Target, the bacterial sulfurtransferase TusA: MSYSVKKVLDLRGVECPMNIIIAKKELEKLSRGDVVKIIVDFPAAKEDVPRSLQRDGHKILSITDLRDFTEIFVQV

Starting binder, a nanobody (VHH): QVQLVESGGGLVQAEGSLRLSCLVSGDTISGNTIGWYRQAPGKQREFVARIVNDILIQYADSVRGRFTISKDNSKKTLYLQMGSLQPEDTAVYYCRLISNEEYWGQGTQVTVSS

The site on TusA comprised a strand (Lys7 to Asp10), the flanking loop residues (Val5, Lys6 and Leu11 to Val14) and the helical residues Met18, Ile22 and Glu26. Binder residues were numbered sequentially, not by an antibody scheme. Binding was never measured, and every structure and outcome here was a computational prediction.

In the starting model, binder Arg50 (CDR2) and Arg96 (CDR3) formed salt bridges with target Asp10, while CDR3 ran alongside the strand and part of CDR2 rested on the helix. Each mutant was made from, and compared with, the best design so far, termed the baseline.

The pair p.Arg50Lys + p.Ser99Gly likely disfavored complex formation, and no reliable binding arrangement emerged. Binder Arg50 had supplemented its salt bridge with hydrogen bonds to the backbone of target Asp10 and Arg12, while binder Ser99 had paired backbone to backbone with target Val8. Lysine retains the charge but not arginine's branched hydrogen-bonding group, and glycine loosens a backbone, so either could have contributed.

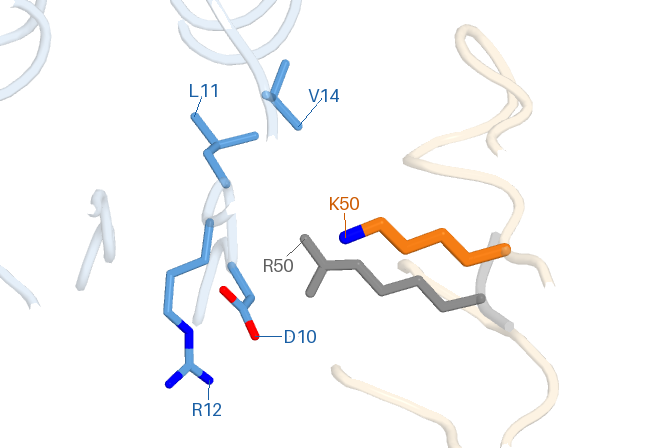
Binder p.Arg50Lys with target Asp10, Leu11, Arg12 and Val14 (old side chain gray, new side chain orange, target residues blue). The close-ups each come from a single predicted structure, whose polar contacts are dashed; the discussion ignores those that don't recur across predictions.

With p.Ser99Leu, predicted binding was indistinguishable from the baseline, and the mutation was set aside. Leucine preserved the main-chain hydrogen bond to target Val8, and binder Asn53 gained contact with target Ile22. Position 99 apparently worked through its backbone, with no need for the serine hydroxyl.

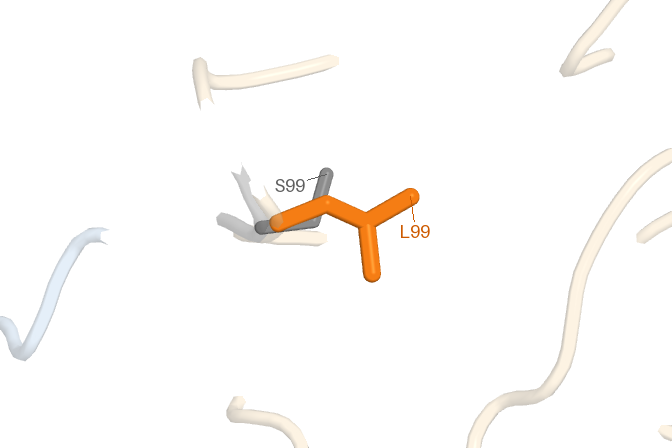
Binder p.Ser99Leu, with no target residue near enough to be drawn.

The CDR3 mutation p.Ile98Val made the binder stickier toward the target in the model and became the baseline. Isoleucine had lain against target Val8 and Asp10, whereas valine, one carbon shorter, kept only the hydrophobic contact with Val8. The contacts did not explain the gain.

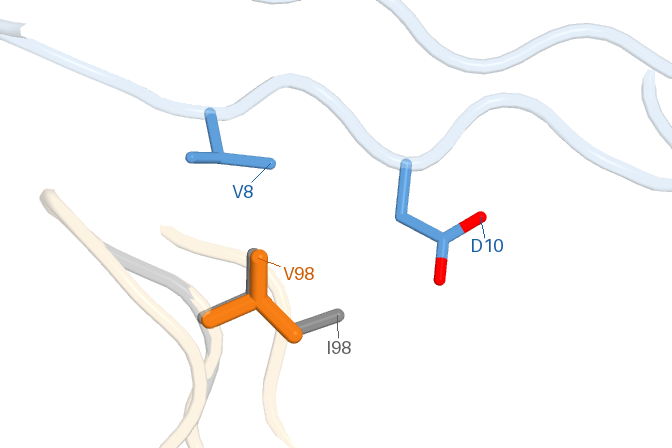
Binder p.Ile98Val with target Val8 and Asp10.

Placed in this baseline, p.Arg50Leu + p.Ser99Gly shifted predicted binding very unfavorably. The model no longer settled on a complex. Leucine could supply neither the salt bridge to target Asp10 nor the hydrogen bond to the target Arg12 backbone, although the accompanying glycine again prevented assigning the loss to one position.

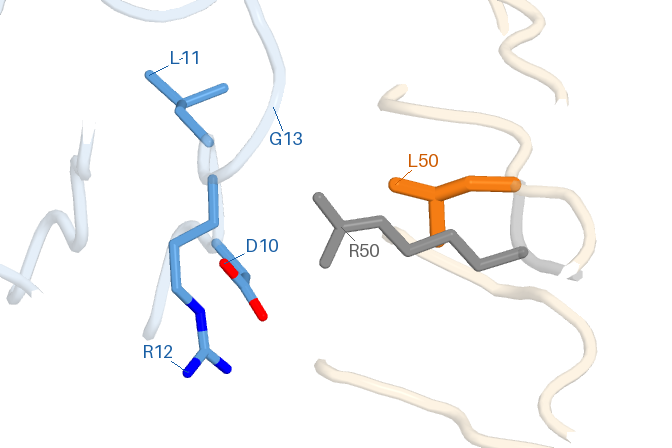
Binder p.Arg50Leu with target Asp10, Leu11, Arg12 and Gly13.

The combination p.Arg50His + p.Arg96Gly likely disfavored complex formation strongly, leaving the binder's placement uncertain. Both arginines had been paired with target Asp10. Histidine is shorter and mostly neutral, and glycine has no side chain, so this carboxylate was presumably left without a charged partner.

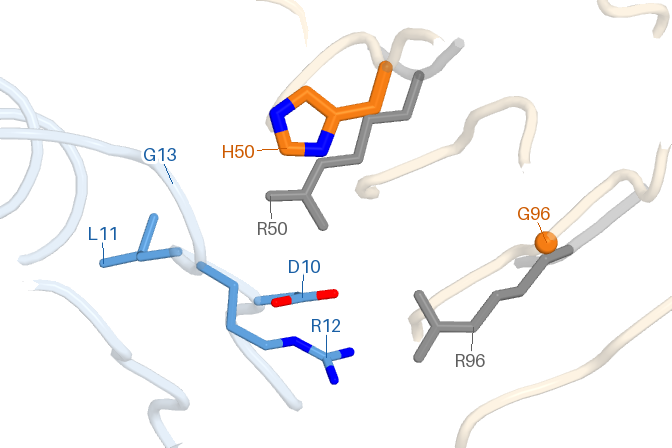
Binder p.Arg50His + p.Arg96Gly with target Asp10, Leu11, Arg12 and Gly13.

Binding with p.Arg96His + p.Glu101Arg was predicted to be tighter, and both mutations were carried forward. Binder Arg96 had bridged to target Asp10 but also lay near the like charge of target Arg12, while His96 made no persistent contact. Binder Arg101 only brushed target Val8, as the glutamate had. Relief of repulsion may have outweighed the lost salt bridge, but the charge reversal at 101 could also have mattered.

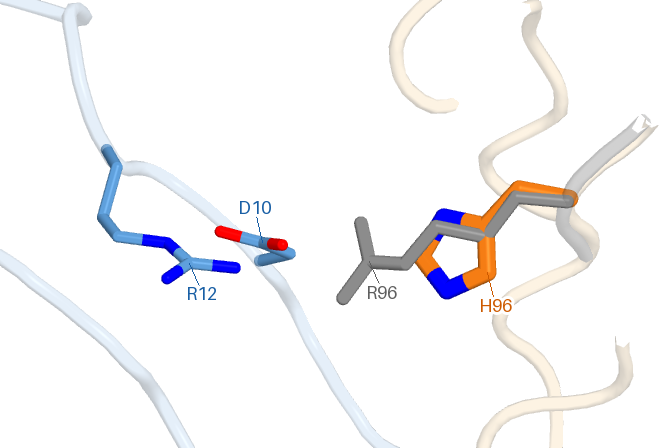
Binder p.Arg96His with target Asp10 and Arg12.

In the model, p.Asn53Trp + p.Asn100Tyr rendered the binder far less sticky, and no dependable complex was obtained. Binder Asn53 had rested against target Ile22 and Glu26, hydrogen bonding to the latter, while binder Asn100 had skimmed target Val5 through Val8. Either large aromatic ring may have been too bulky for its surroundings.

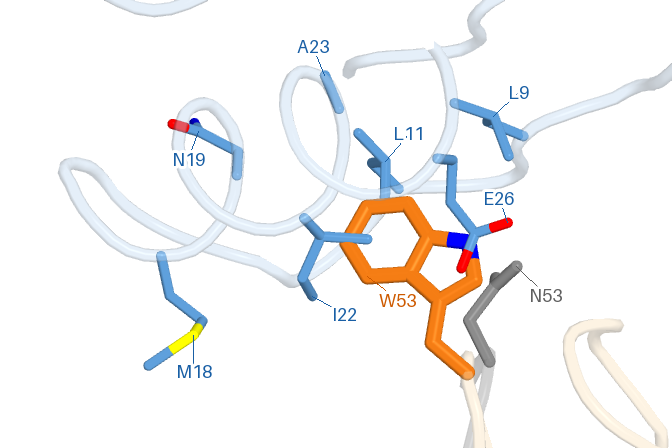
Binder p.Asn53Trp, overlaid on the earlier design's pose, with target Leu9, Leu11, Met18, Asn19, Ile22, Ala23 and Glu26.

Introduced alone, p.Arg50His shifted predicted binding unfavorably. The salt bridge to target Asp10 and the hydrogen bonds to the target Asp10 and Arg12 backbone gave way to a glancing contact with Arg12. Binder Val98 gained contact with target Asp10 without making up the difference. This mutant isolated position 50 and suggested that arginine's reach, charge and hydrogen bonding were worth its proximity to positively charged target Arg12.

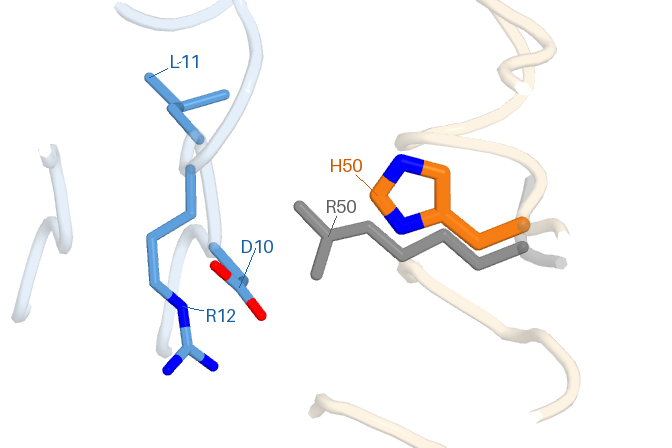
Binder p.Arg50His with target Asp10, Leu11 and Arg12.

Together, p.Ser99Arg + p.Arg101Phe likely disfavored complex formation by a wide margin. Binder Arg99 kept the backbone hydrogen bond to target Val8, and Phe101 lost only a marginal contact with that residue. Such small contact changes did not account for the result, and the backbone bond alone evidently did not guarantee a favorable prediction.

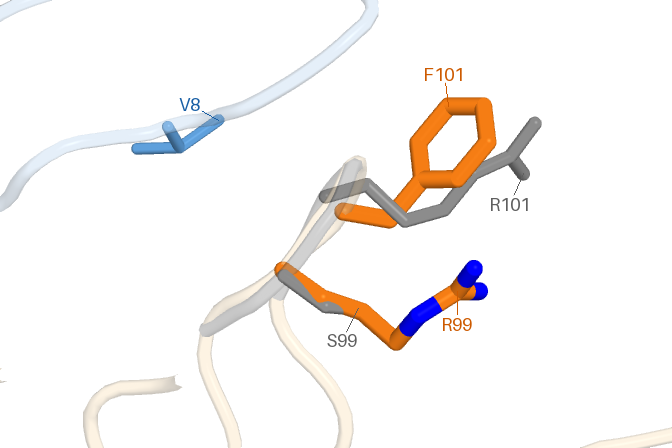
Binder p.Ser99Arg + p.Arg101Phe with target Val8.

The mutant p.Thr33Pro + p.Ser99Met was probably much looser than the baseline, with no well-defined binding position. Binder Thr33, in CDR1, had only grazed target Asp10, and Ser99 had bonded to the target Val8 backbone. Proline removes a backbone hydrogen-bond donor and may have distorted the binder. The earlier tolerance of leucine at 99 made proline the likelier cause, though neither mutation was tested alone.

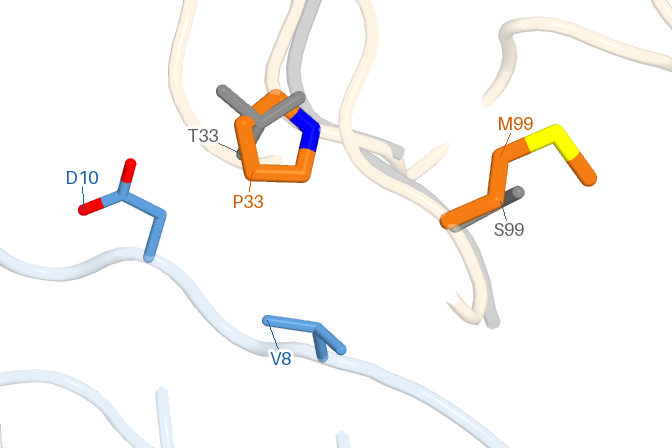
Binder p.Thr33Pro + p.Ser99Met with target Val8 and Asp10.

The substitution p.Asn53Ala left the binder no more or less sticky in the model and was not retained. Alanine still touched target Glu26 but gave up the hydrogen bond to it and the contact with target Ile22. Those interactions therefore seemed to contribute little when made by asparagine.

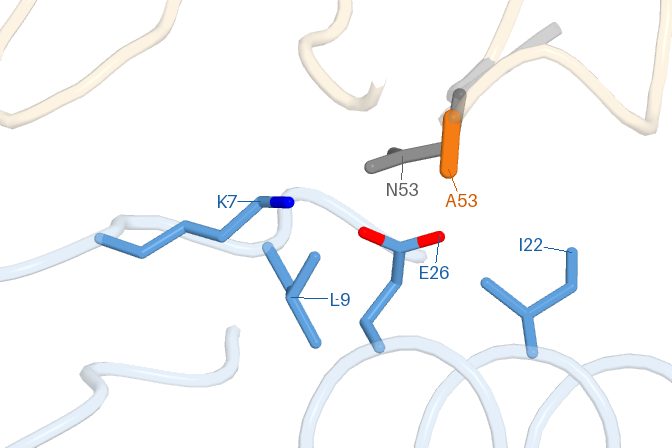
Binder p.Asn53Ala with target Lys7, Leu9, Ile22 and Glu26.

Adding p.Gly31Tyr + p.Arg50Gln to the baseline moved predicted binding sharply in the unfavorable direction. No credible complex was modelled. Binder Gly31, in CDR1, had hydrogen bonded through its backbone to target Lys7, and tyrosine may have crowded that approach. Glutamine can donate hydrogen bonds but lacks the charge with which binder Arg50 held target Asp10.

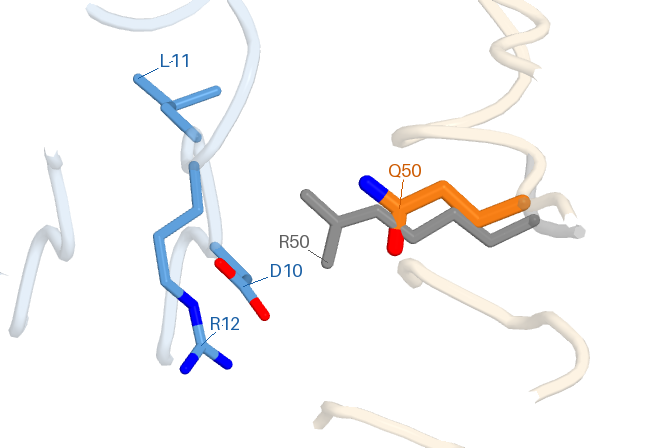
Binder p.Arg50Gln with target Asp10, Leu11 and Arg12.

Complex formation was likely much less favorable with p.Val52Ala + p.Arg101Asp. Binder Val52 had lightly touched target Asp10, Leu11 and Ile22, whereas alanine made no lasting contact, and neighboring binder Asn53 lost its hydrogen bond to target Glu26. Binder Asp101 still skimmed target Val8. Valine may have helped seat CDR2 on the helix, but its loss could not be separated from the charge reversal.

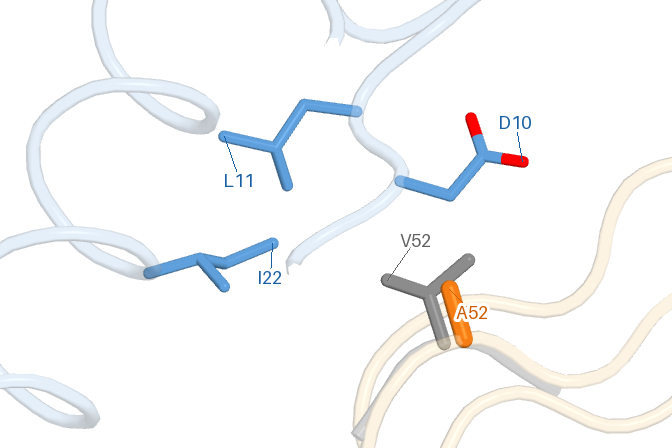
Binder p.Val52Ala with target Asp10, Leu11 and Ile22.

The CDR1 mutation p.Asn32Lys probably loosened binding relative to the baseline. Asparagine had made a faint contact with target Lys7, and lysine made no consistent contact at all. Repulsion between the two lysines was a plausible explanation.

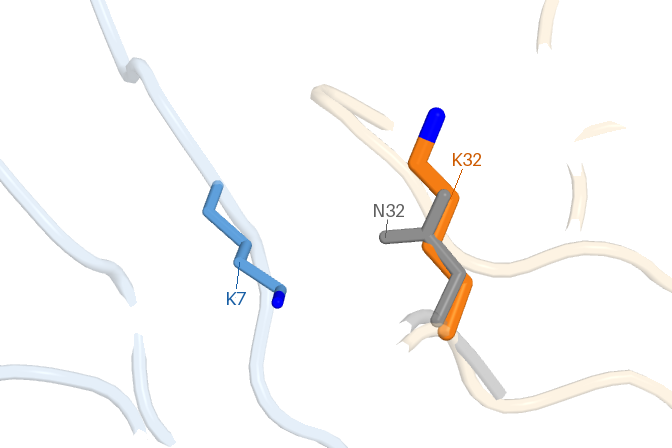
Binder p.Asn32Lys with target Lys7.

With p.Asn53His, the modelled binder was about as sticky as before, so the baseline stood. Histidine remained against target Ile22 and Glu26 and extended to target Leu9, but did not hydrogen bond to Glu26. The position appeared to accommodate a modest ring without benefiting from it.

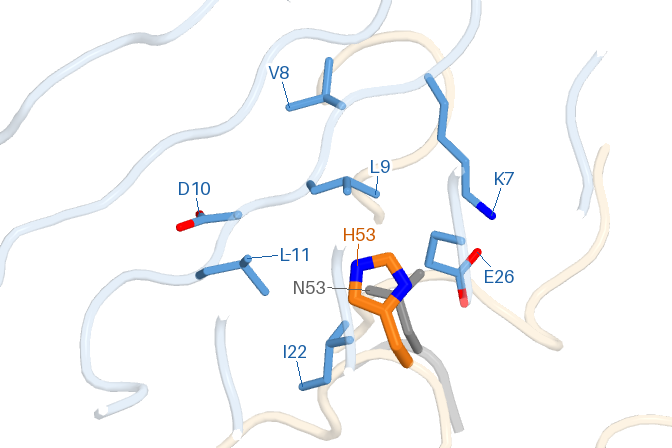
Binder p.Asn53His with target Lys7, Val8, Leu9, Asp10, Leu11, Ile22 and Glu26.

When placed in the baseline, p.Gly31Phe + p.Asn100Gln shifted predicted binding unfavorably. Binder Phe31 lost glycine's backbone bond to target Lys7, while Gln100 kept the same light contacts with target Val5 through Val8. Binder Asn32 gained a hydrogen bond to target Glu26, and binder Val98 reached target Asp10, but these did not compensate. The contacts pointed to position 31, without isolating it.

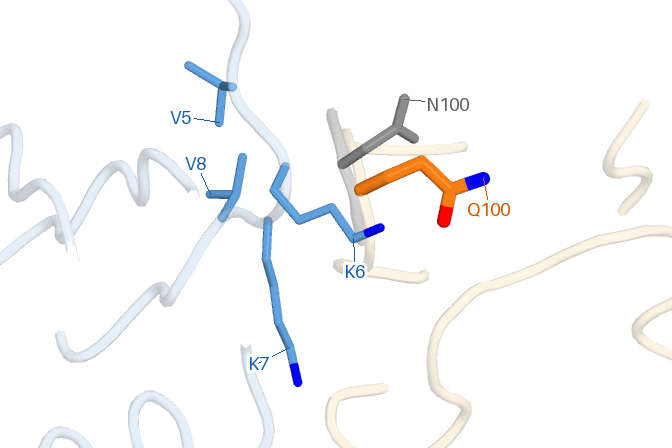
Binder p.Asn100Gln with target Val5, Lys6, Lys7 and Val8.

The pair p.Asn53Gln + p.Val98Ile likely favored complex formation and became the baseline. Glutamine, one methylene longer than asparagine, reached target Leu9 while keeping contact with target Ile22 and the hydrogen bond to target Glu26. The restored binder Ile98 touched target Asp10 as well as Val8, and binder Ile55 lost contact with target Ile22. Valine had been preferred at 98 earlier, which hinted that glutamine drove the gain, but the background had since changed and neither mutation could be credited alone.

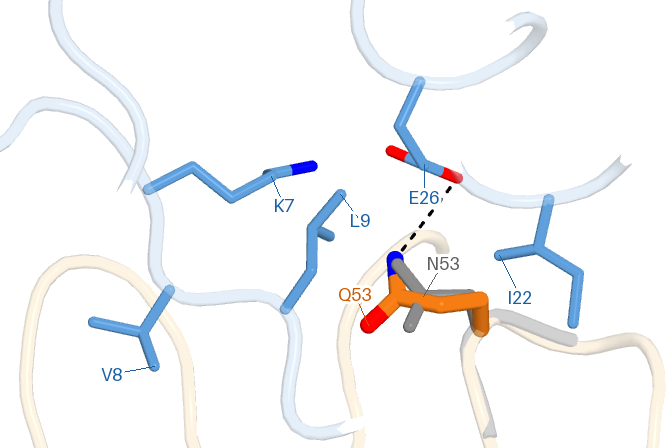
Binder p.Asn53Gln with target Lys7, Val8, Leu9, Ile22 and Glu26.

This mutant was the best overall, differing from the start by p.Asn53Gln + p.Arg96His + p.Glu101Arg. Its predicted binding was far better than that of the starting design, although the interface was modelled with only moderate confidence.

Final binder: QVQLVESGGGLVQAEGSLRLSCLVSGDTISGNTIGWYRQAPGKQREFVARIVQDILIQYADSVRGRFTISKDNSKKTLYLQMGSLQPEDTAVYYCHLISNREYWGQGTQVTVSS

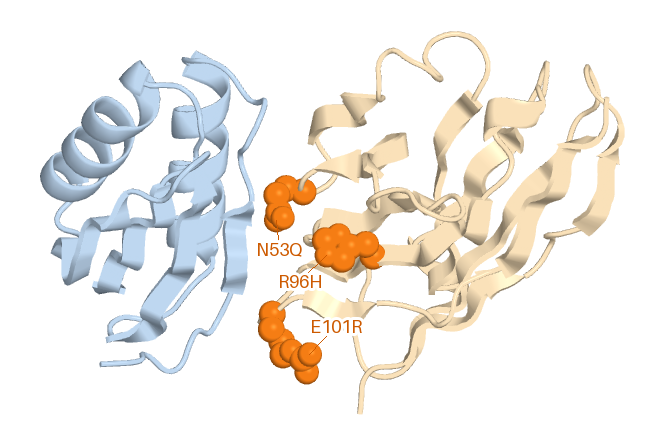
The final complex, with the target pale blue, the binder pale orange and side chains differing from the start as orange spheres.

Overall, the predictions favored arginine at binder position 50, engaging target Asp10 and the adjoining backbone, with no need for another arginine at 96. Along the target strand, they favored glycine at binder 31 beside Lys7, valine or isoleucine at 98 against Val8, and a backbone bond from 99, where serine and leucine served equally. Binder 53 tolerated small and medium side chains, and the best design used glutamine to span target Leu9, Ile22 and Glu26. Binder Leu56 against target Val14, and Gln58 bonded to the target Arg12 and Gly13 backbone, completed the interface but were never varied.

The predictions argued most directly against replacing binder Arg50 or placing lysine at 32. On the weaker evidence of paired mutations, they also disfavored large aromatics at 31, 53 or 100, proline at 33, alanine at 52, glycine at 99, and exchanging Arg101 for phenylalanine or aspartate.